# Side-chain replacements in a minibinder against ACR

A tryptophan on a loop, next to an arginine-bearing stretch and a short strand, is the most distinctive residue of the site studied here on ACR, a protein from Rhodobacterales. The binder is a 66-residue minibinder that presents two helices to this site. All structures and binding effects are evaluated computationally, and none is measured.

Target sequence: MTRTALFSFLTTIATATAAFSACSETHVDLKGDWGQARFMVEVADDPAERSQGLMNRENMARSAGMLFVYEFPQRVAFWMRNTLIPLDMIFLDDTGTVQRVHENAIPLDETAIPGGDNIQYVLEINAGLAALYGIDEGTVLRHPSIGENAVWGCKDEN

Starting binder sequence: MKAELESALDKAYDQLQKDLLKGYEEMLELIAEEGADDEIHRAVQEANEQANRALYQAYIEIKKRL

Here is the predicted structure of the unmutated complex.
């Protein structure tokens, strides 16, 4: 009559794992109908960091990127001045939802790239990866920098 | 009416954001054509950051008083 106590140990292990793996300052997660992807990021969240961006970097690891964080939604334009790495630019609203993807931004091209309106976050990754994964409008991003309006919160299971 | 004033404010803010972006894009084109140095480019980007912040803060402050 002591067989009922063994089931308690299995339940405790399952609940701890989901809470700690979801978010970190050092990575973003993206998901959509295409699946999920993760990029290791540097965060640019002040004017000086945003102005510097990935300028003068000679390379970037395939799974790396930069997350640009604005304090409020606004109209943005980006460019490739002093930028040596070919990039995809992913423009997101205040919910972390992708509004526009600019693929294959040309190194050193100083022509302004409009990001759209209501943009609060921008993810830059190596060129070609947005197409490879299928990252498109409606894809959602998760990161601690996305505030209470996040469609995909850091405390969400999965 | 206060509702009509709020709508007019939202429209003005939207138009000013469009005008700021257009001016910023034109300035970037100009300094690229002129071969401006990094200090001038950073100053233009910083001015755009400051202009967007000032516009947003004015919008929020006015909206609070309606």
């Amino acid at each position: 009559m002591t067989r009922t106590a063994l089931f308690s140990f299995l339940t405790t292990i399952a609940t701890a794992t989901a809470a700690f793996s979801a978010c970190s300052e050092t990575h973003v997660d993206l998901k959509g109908d295409w699946g999920q992807a993760r990029f290791m990021v540097e965060v640019a969240d002040d004017p000086a960091e945003r102005s510097q961006g990935l300028m003068n970097r000679e390379n970037m690891a395939r799974s790396a990127g930069m997350l640009f964080v604005y304090e409020f939604p606004q109209r943005v334009a980006f460019w490739m001045r002093n930028t040596l790495i070919p990039l995809d630019m992913i423009f997101l609203d205040d919910t972390g939802t992708v509004q526009r993807v600019h693929e294959n931004a040309i190194p050193l091209d100083e022509t302004a790239i409009p990001g759209g309106d209501n943009i609060q976050y921008v993810l830059e990754i190596n060129a070609g990866l947005a197409a490879l994964y299928g990252i498109d409008e409606g894809t959602v991003l998760r990161h601690p920098s996305i505030g209470e309006n996040a469609v995909w919160g850091c405390k969400d299971e999965n | 009416m206060k509702a009509e004033l709020e709508s007019a404010l939202d429209k003005a803010y939207d138009q000013l954001q469009k005008d700021l972006l257009k001016g910023y894009e034109e300035m970037l084109e100009l300094i690229a054509e002129e071969g401006a140095d990094d200090e001038i480019h950073r100053a233009v980007q910083e001015a755009n950051e400051q202009a967007n912040r000032a516009l947003y803060q004015a919008y929020i402050e006015i909206k609070k008083r309606l």

The tryptophan is target W79, which contacts binder L28 and H41. Binder helix 1 runs from target R75 toward E110, while helix 2 faces target R81, N82, S51, P47, R50, E71 and F72. Each design makes one replacement in the binder and is compared with the parent sequence, the best one found up to that point.

Design 1. Q to H at position 45 replaces a helix 2 glutamine that hydrogen-bonds to target S51. The design ranks worse, and the parent sequence is retained. H45 rests against target P47, R50 and S51 without that hydrogen bond, and binder D14 loses its salt bridge to target R75. In this setting, the broader ring contact apparently does not make up for what is lost.

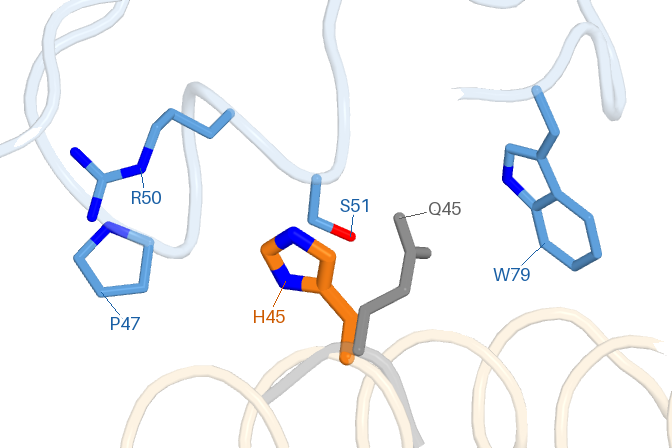
Q to H at position 45 near target P47, R50, S51 and W79, with the old side chain in gray, the new one in orange and target residues in blue. In every panel, a dashed line is a polar contact in that particular model; some don't hold up in repeat predictions, and the text doesn't count them.

Design 2. L to S at position 21 removes a helix 1 leucine lying against target R75. Predicted binding is about the same, so the replacement is not kept. S21 still touches R75. Binder D14 and K18 no longer form charged pairs with that arginine, while binder E25 settles against target A77. These shifts may offset one another.

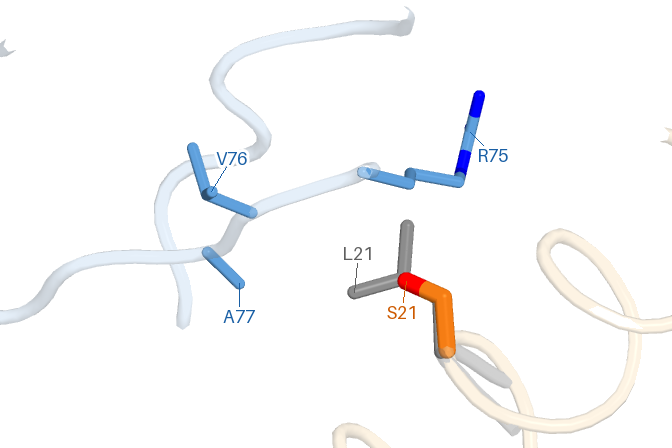
L to S at position 21, with target R75, V76 and A77.

Design 3. L to F at position 21 puts an aromatic ring in place of the same leucine beside target R75. The design ranks level with the parent sequence, which stays. F21 reaches target V76 and A77 as well as R75, so there appears to be room for a ring, but the wider contact brings no predicted benefit.

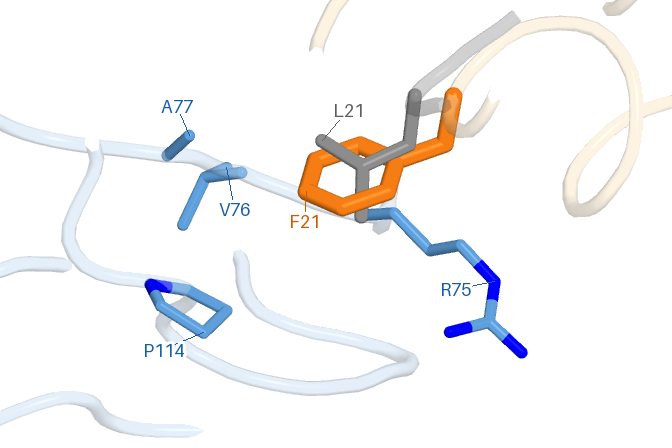
L to F at position 21, with target R75, V76, A77 and P114.

Design 4. L to F at position 28 changes the helix 1 leucine that sits against target W79. A large predicted loss follows, and leucine is kept. F28 still contacts W79, but the rest of the helix adjusts: binder Q17 hydrogen-bonds to the backbone of target R75, L21 meets target A77, and the D14 salt bridge breaks. The rigid ring probably fits beside the tryptophan less well than leucine and displaces the helix.

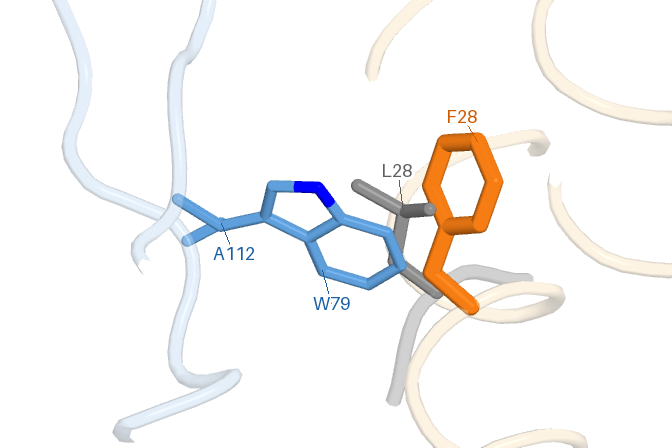
L to F at position 28, with target W79 and A112.

Design 5. E to D at position 49 shortens a helix 2 glutamate that contacts target P47 and forms a salt bridge with R50. This is predicted to weaken binding and is discarded. D49 keeps both interactions and lies near the like charge of target E71. The shorter side chain may place its carboxylate less favorably between the basic and acidic target residues.

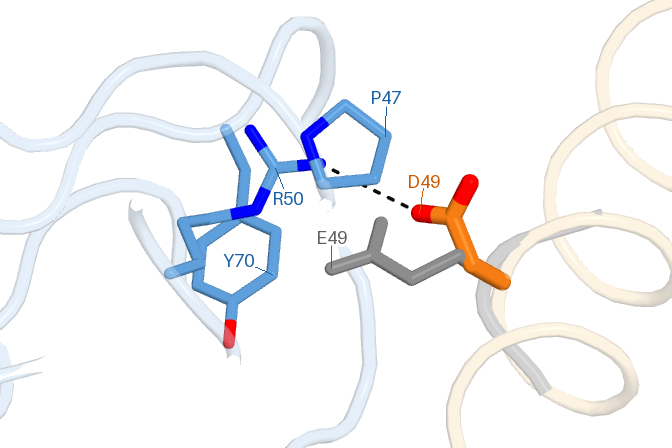
E to D at position 49, with target P47, R50 and Y70.

Design 6. E to M at position 25 replaces a helix 1 glutamate that only grazes target A77, A112 and P114. The replacement is predicted to strengthen binding, and this design becomes the parent sequence. M25 lies firmly against those residues, and further contacts form along the helix: binder L21 with target V76, Y24 with A77, and I31 with W79. Binder H41 gives up a hydrogen bond to target R81. A flexible, nonpolar side chain likely suits this alanine and proline patch better than a carboxylate, which is costly to remove from water.

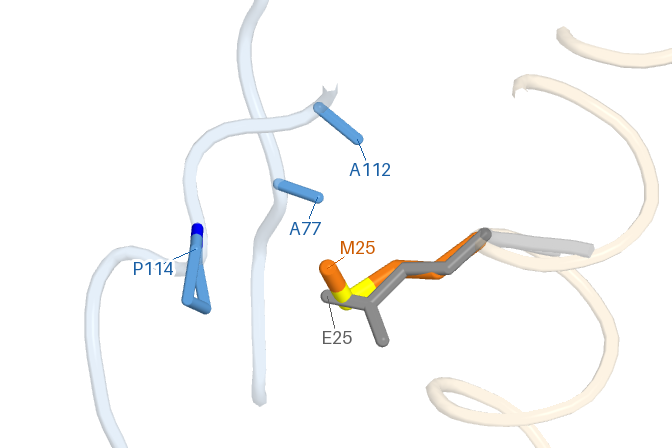
E to M at position 25, with target A77, A112 and P114.

Design 7. M to Y at position 25 exchanges the methionine on target A77, A112 and P114 for a larger aromatic residue. The design ranks far worse, so methionine stays. Y25 touches A77 and A112 but misses P114. The contacts that binder L21, Y24 and I31 gained in design 6 disappear, although the H41 hydrogen bond returns. The patch seems to need a side chain that can bend to its shape, and the ring may hold the helix away.

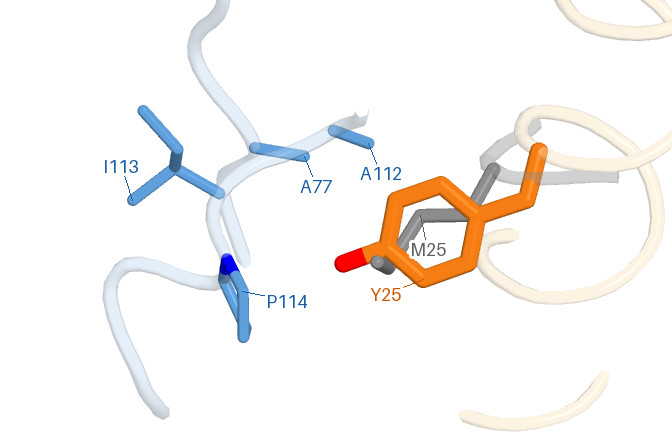
M to Y at position 25, with target A77, A112, I113 and P114.

Design 8. K to Q at position 18 neutralizes a helix 1 lysine that lies against target R75, close to its positive charge. There is no appreciable predicted change, and the parent sequence stands. Q18 keeps the contact without the like-charge pairing, which suggests that the repulsion costs little.

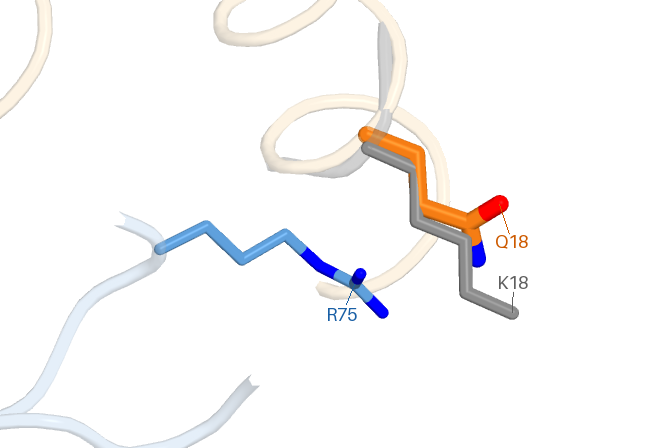
K to Q at position 18, with target R75.

Design 9. A to L at position 32 enlarges a helix 1 alanine that touches target E110. The result is a predicted loss, and alanine is retained. L32 still meets E110 and the H41 hydrogen bond reappears, but binder L21, Y24 and I31 lose their contacts with target V76, A77 and W79, respectively. Added bulk at this end probably keeps the helix from seating closely.

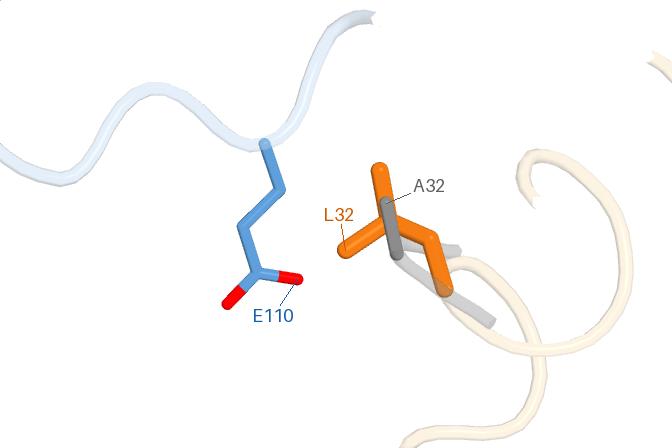
A to L at position 32, with target E110.

Design 10. A to S at position 36 alters a binder loop residue whose backbone hydrogen-bonds to target R81. The ranking is essentially unchanged, and the replacement is set aside. S36 makes the same bond, as expected for an interaction that does not use the side chain.

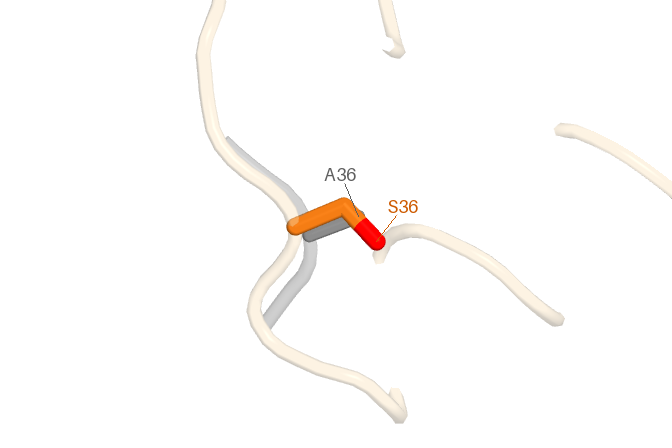
A to S at position 36, with no target residue close enough to be drawn.

Design 11. K to I at position 18 puts a branched, nonpolar residue in place of the lysine beside target R75. This is predicted to weaken binding greatly and is not adopted. The binder takes a different pose, with I18 against target A77, F78, W79 and A112. Since glutamine is tolerated here, loss of charge is an unlikely cause. The new hydrophobic surface may instead favor a competing, poorer arrangement.

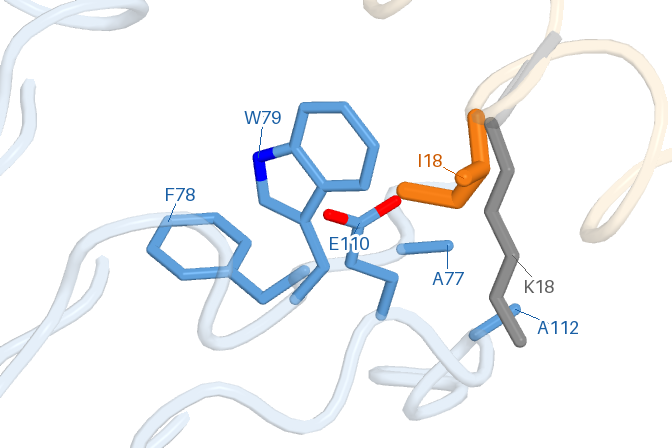
K to I at position 18, with the parent binder superimposed on the new model and target A77, F78, W79, E110 and A112 drawn.

Design 12. L to S at position 21 is made in the parent sequence carrying M25, where the leucine touches target R75 and V76. The design ranks worse, and leucine remains. S21 contacts and hydrogen-bonds to R75 but does not reach V76. Binder D14 and K18 lose their charged pairings with R75, Y24 leaves target A77, and H41 regains its bond to R81. The contrast with design 2 suggests that leucine matters more once it belongs to a continuous nonpolar face.

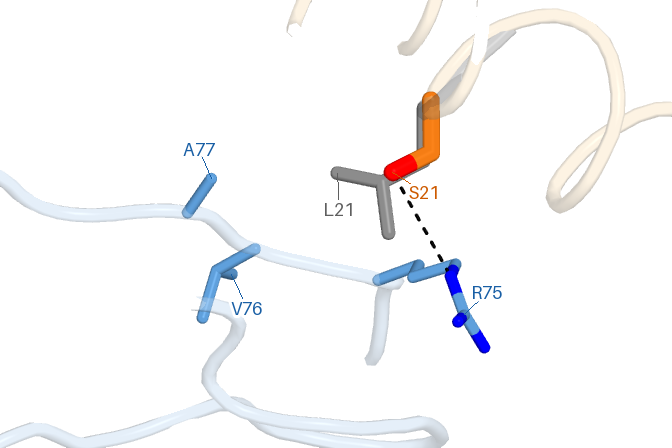
L to S at position 21 in the M25 parent sequence, with target R75, V76 and A77.

Design 13. N to L at position 52 replaces a helix 2 asparagine set against target F72 and Q74. Binding is predicted to weaken, so the parent sequence is unchanged. L52 touches the same residues, while binder H41 loses contact with target R81. The local contacts do not explain the result, though a small amide may suit this partly polar surface better.

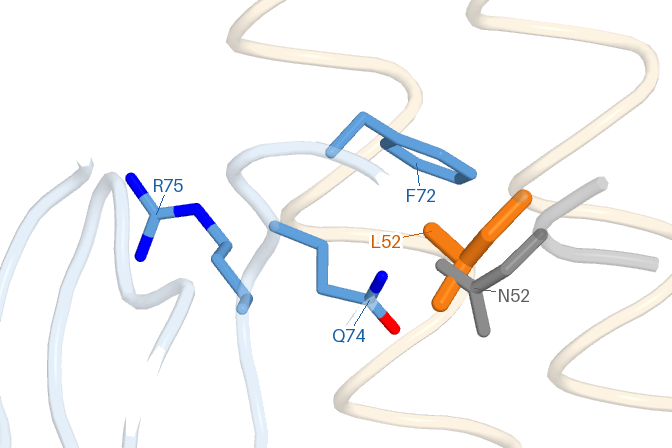
N to L at position 52, with target F72, Q74 and R75.

Design 14. Y to A at position 24 removes a helix 1 ring that rests on target A77. The predicted loss is large, and tyrosine is kept. A24 has no steady contact with the target. Binder M25 also leaves target P114, I31 leaves W79 and the D14 salt bridge breaks, while the H41 hydrogen bond returns. The tyrosine probably helps position the whole helix in addition to covering A77.

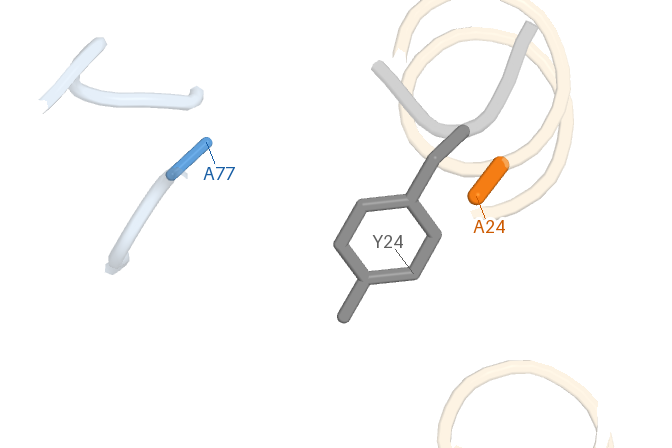
Y to A at position 24, with target A77.

Design 15. R to K at position 42 changes a helix 2 arginine that has only slight contact with target S51. The design ranks about the same and is not carried forward. K42 keeps the positive charge and is similarly peripheral.

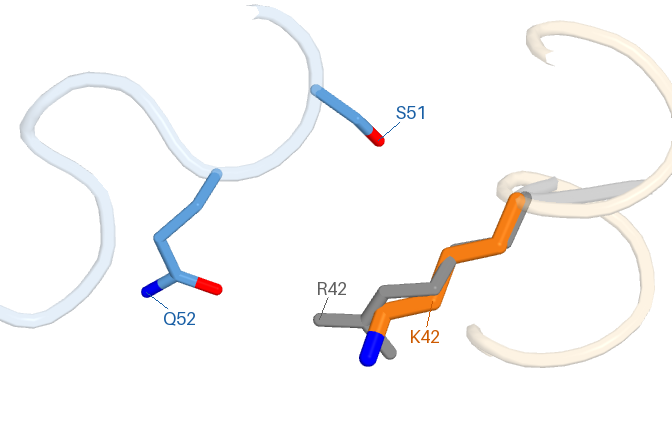
R to K at position 42, with target S51 and Q52.

Design 16. R to E at position 42 reverses the charge of that arginine at the margin of target S51. Predicted binding again holds steady, and the parent sequence stays. E42 only brushes S51. Tolerance of either charge suggests that this position contributes little to the interface.

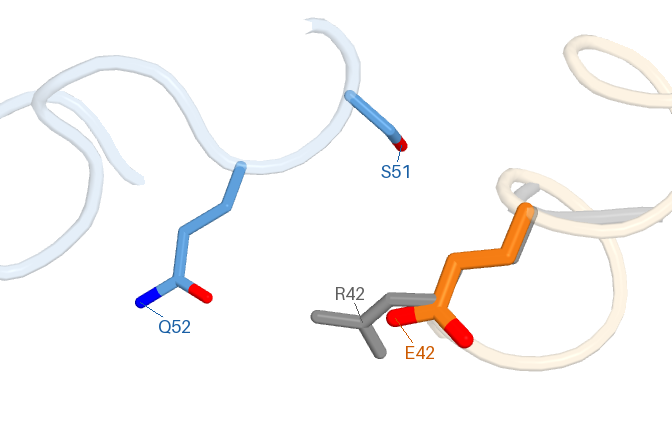
R to E at position 42, with target S51 and Q52.

Design 17. D to S at position 14 removes the helix 1 aspartate that forms a salt bridge with target R75. No clear gain or loss is predicted, and aspartate is retained. S14 scarcely reaches R75. The bridge thus appears dispensable, and its loss in earlier designs is more likely a sign of helix movement than the cause of a poorer ranking.

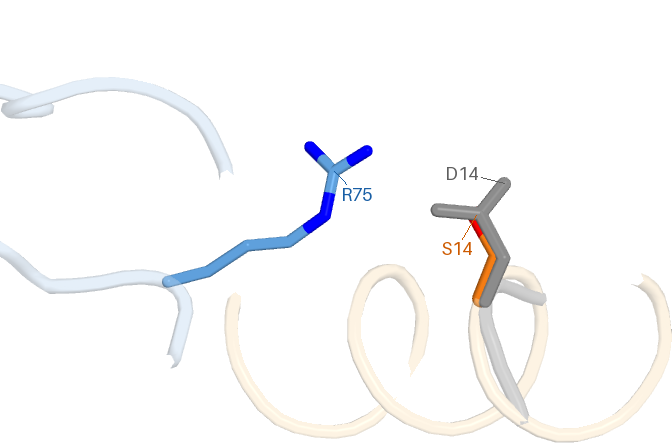
D to S at position 14, with target R75.

Design 18. N to W at position 52 introduces a large ring where asparagine meets target F72 and Q74. The design ranks far worse and is dropped. W52 extends to target R75 as well, while binder L21 loses its contact with target V76. Crowding is a likely reason, consistent with the smaller predicted loss for leucine at this position.

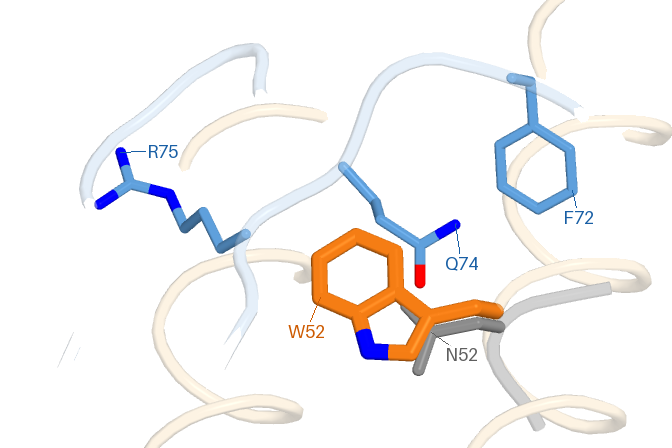
N to W at position 52, with target F72, Q74 and R75.

Design 19. Q to H at position 45 is made in the M25 parent sequence, where the glutamine lies against target S51 and hydrogen-bonds to it. The result is a predicted gain, and the replacement is kept. H45 spans target P47, R50 and S51 as in design 1, this time with no contacts lost elsewhere. The two parent sequences differ only at position 25, so better seating of helix 1 may be what allows the ring's broader contact to pay off.

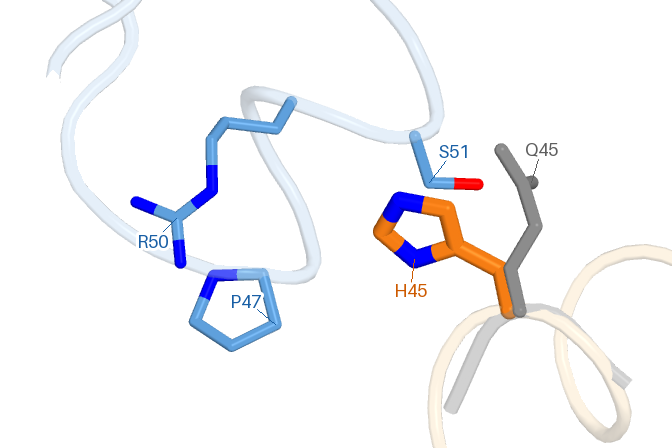
Q to H at position 45 in the M25 parent sequence, with target P47, R50 and S51.

Design 19 is the best overall. It carries E to M at position 25 and Q to H at position 45, ranks far better than the starting binder, and has a confidently predicted interface.

Final binder sequence: MKAELESALDKAYDQLQKDLLKGYMEMLELIAEEGADDEIHRAVHEANEQANRALYQAYIEIKKRL

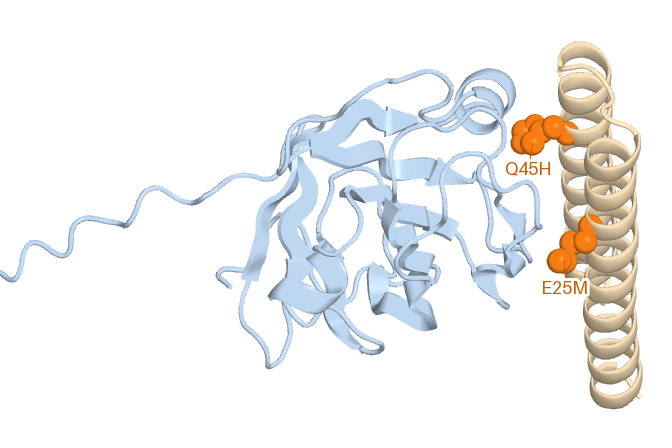
The final complex, with the target in pale blue, the binder in pale orange and the side chains that differ from the start as orange spheres.

Against this target, the predictions favor a closely fitted, largely nonpolar face on binder helix 1. It consists of leucine at 21 against target R75 and V76, tyrosine at 24 on A77, flexible methionine at 25 across A77, A112 and P114, and L28 and I31 against W79, with a small alanine at 32 beside E110. On helix 2, they favor histidine at 45 over target P47, R50 and S51 when M25 is present, the longer acid glutamate at 49 for R50, and a compact, polar asparagine at 52 against F72 and Q74. Binder D38, H41, R53 and Y56 also make contacts, but their importance is untested. Positions 14, 36 and 42 tolerate the replacements tried, as does 18 when it stays polar.

The predictions disfavor aromatic rings at binder positions 25 and 28, larger nonpolar residues at 32 and 52, isoleucine at 18, and shortened side chains at 24 and 49, or at 21 alongside M25. Close packing appears to count for more than the D14 salt bridge or the H41 hydrogen bond, and a replacement that ranks worse in one parent sequence can rank better in another.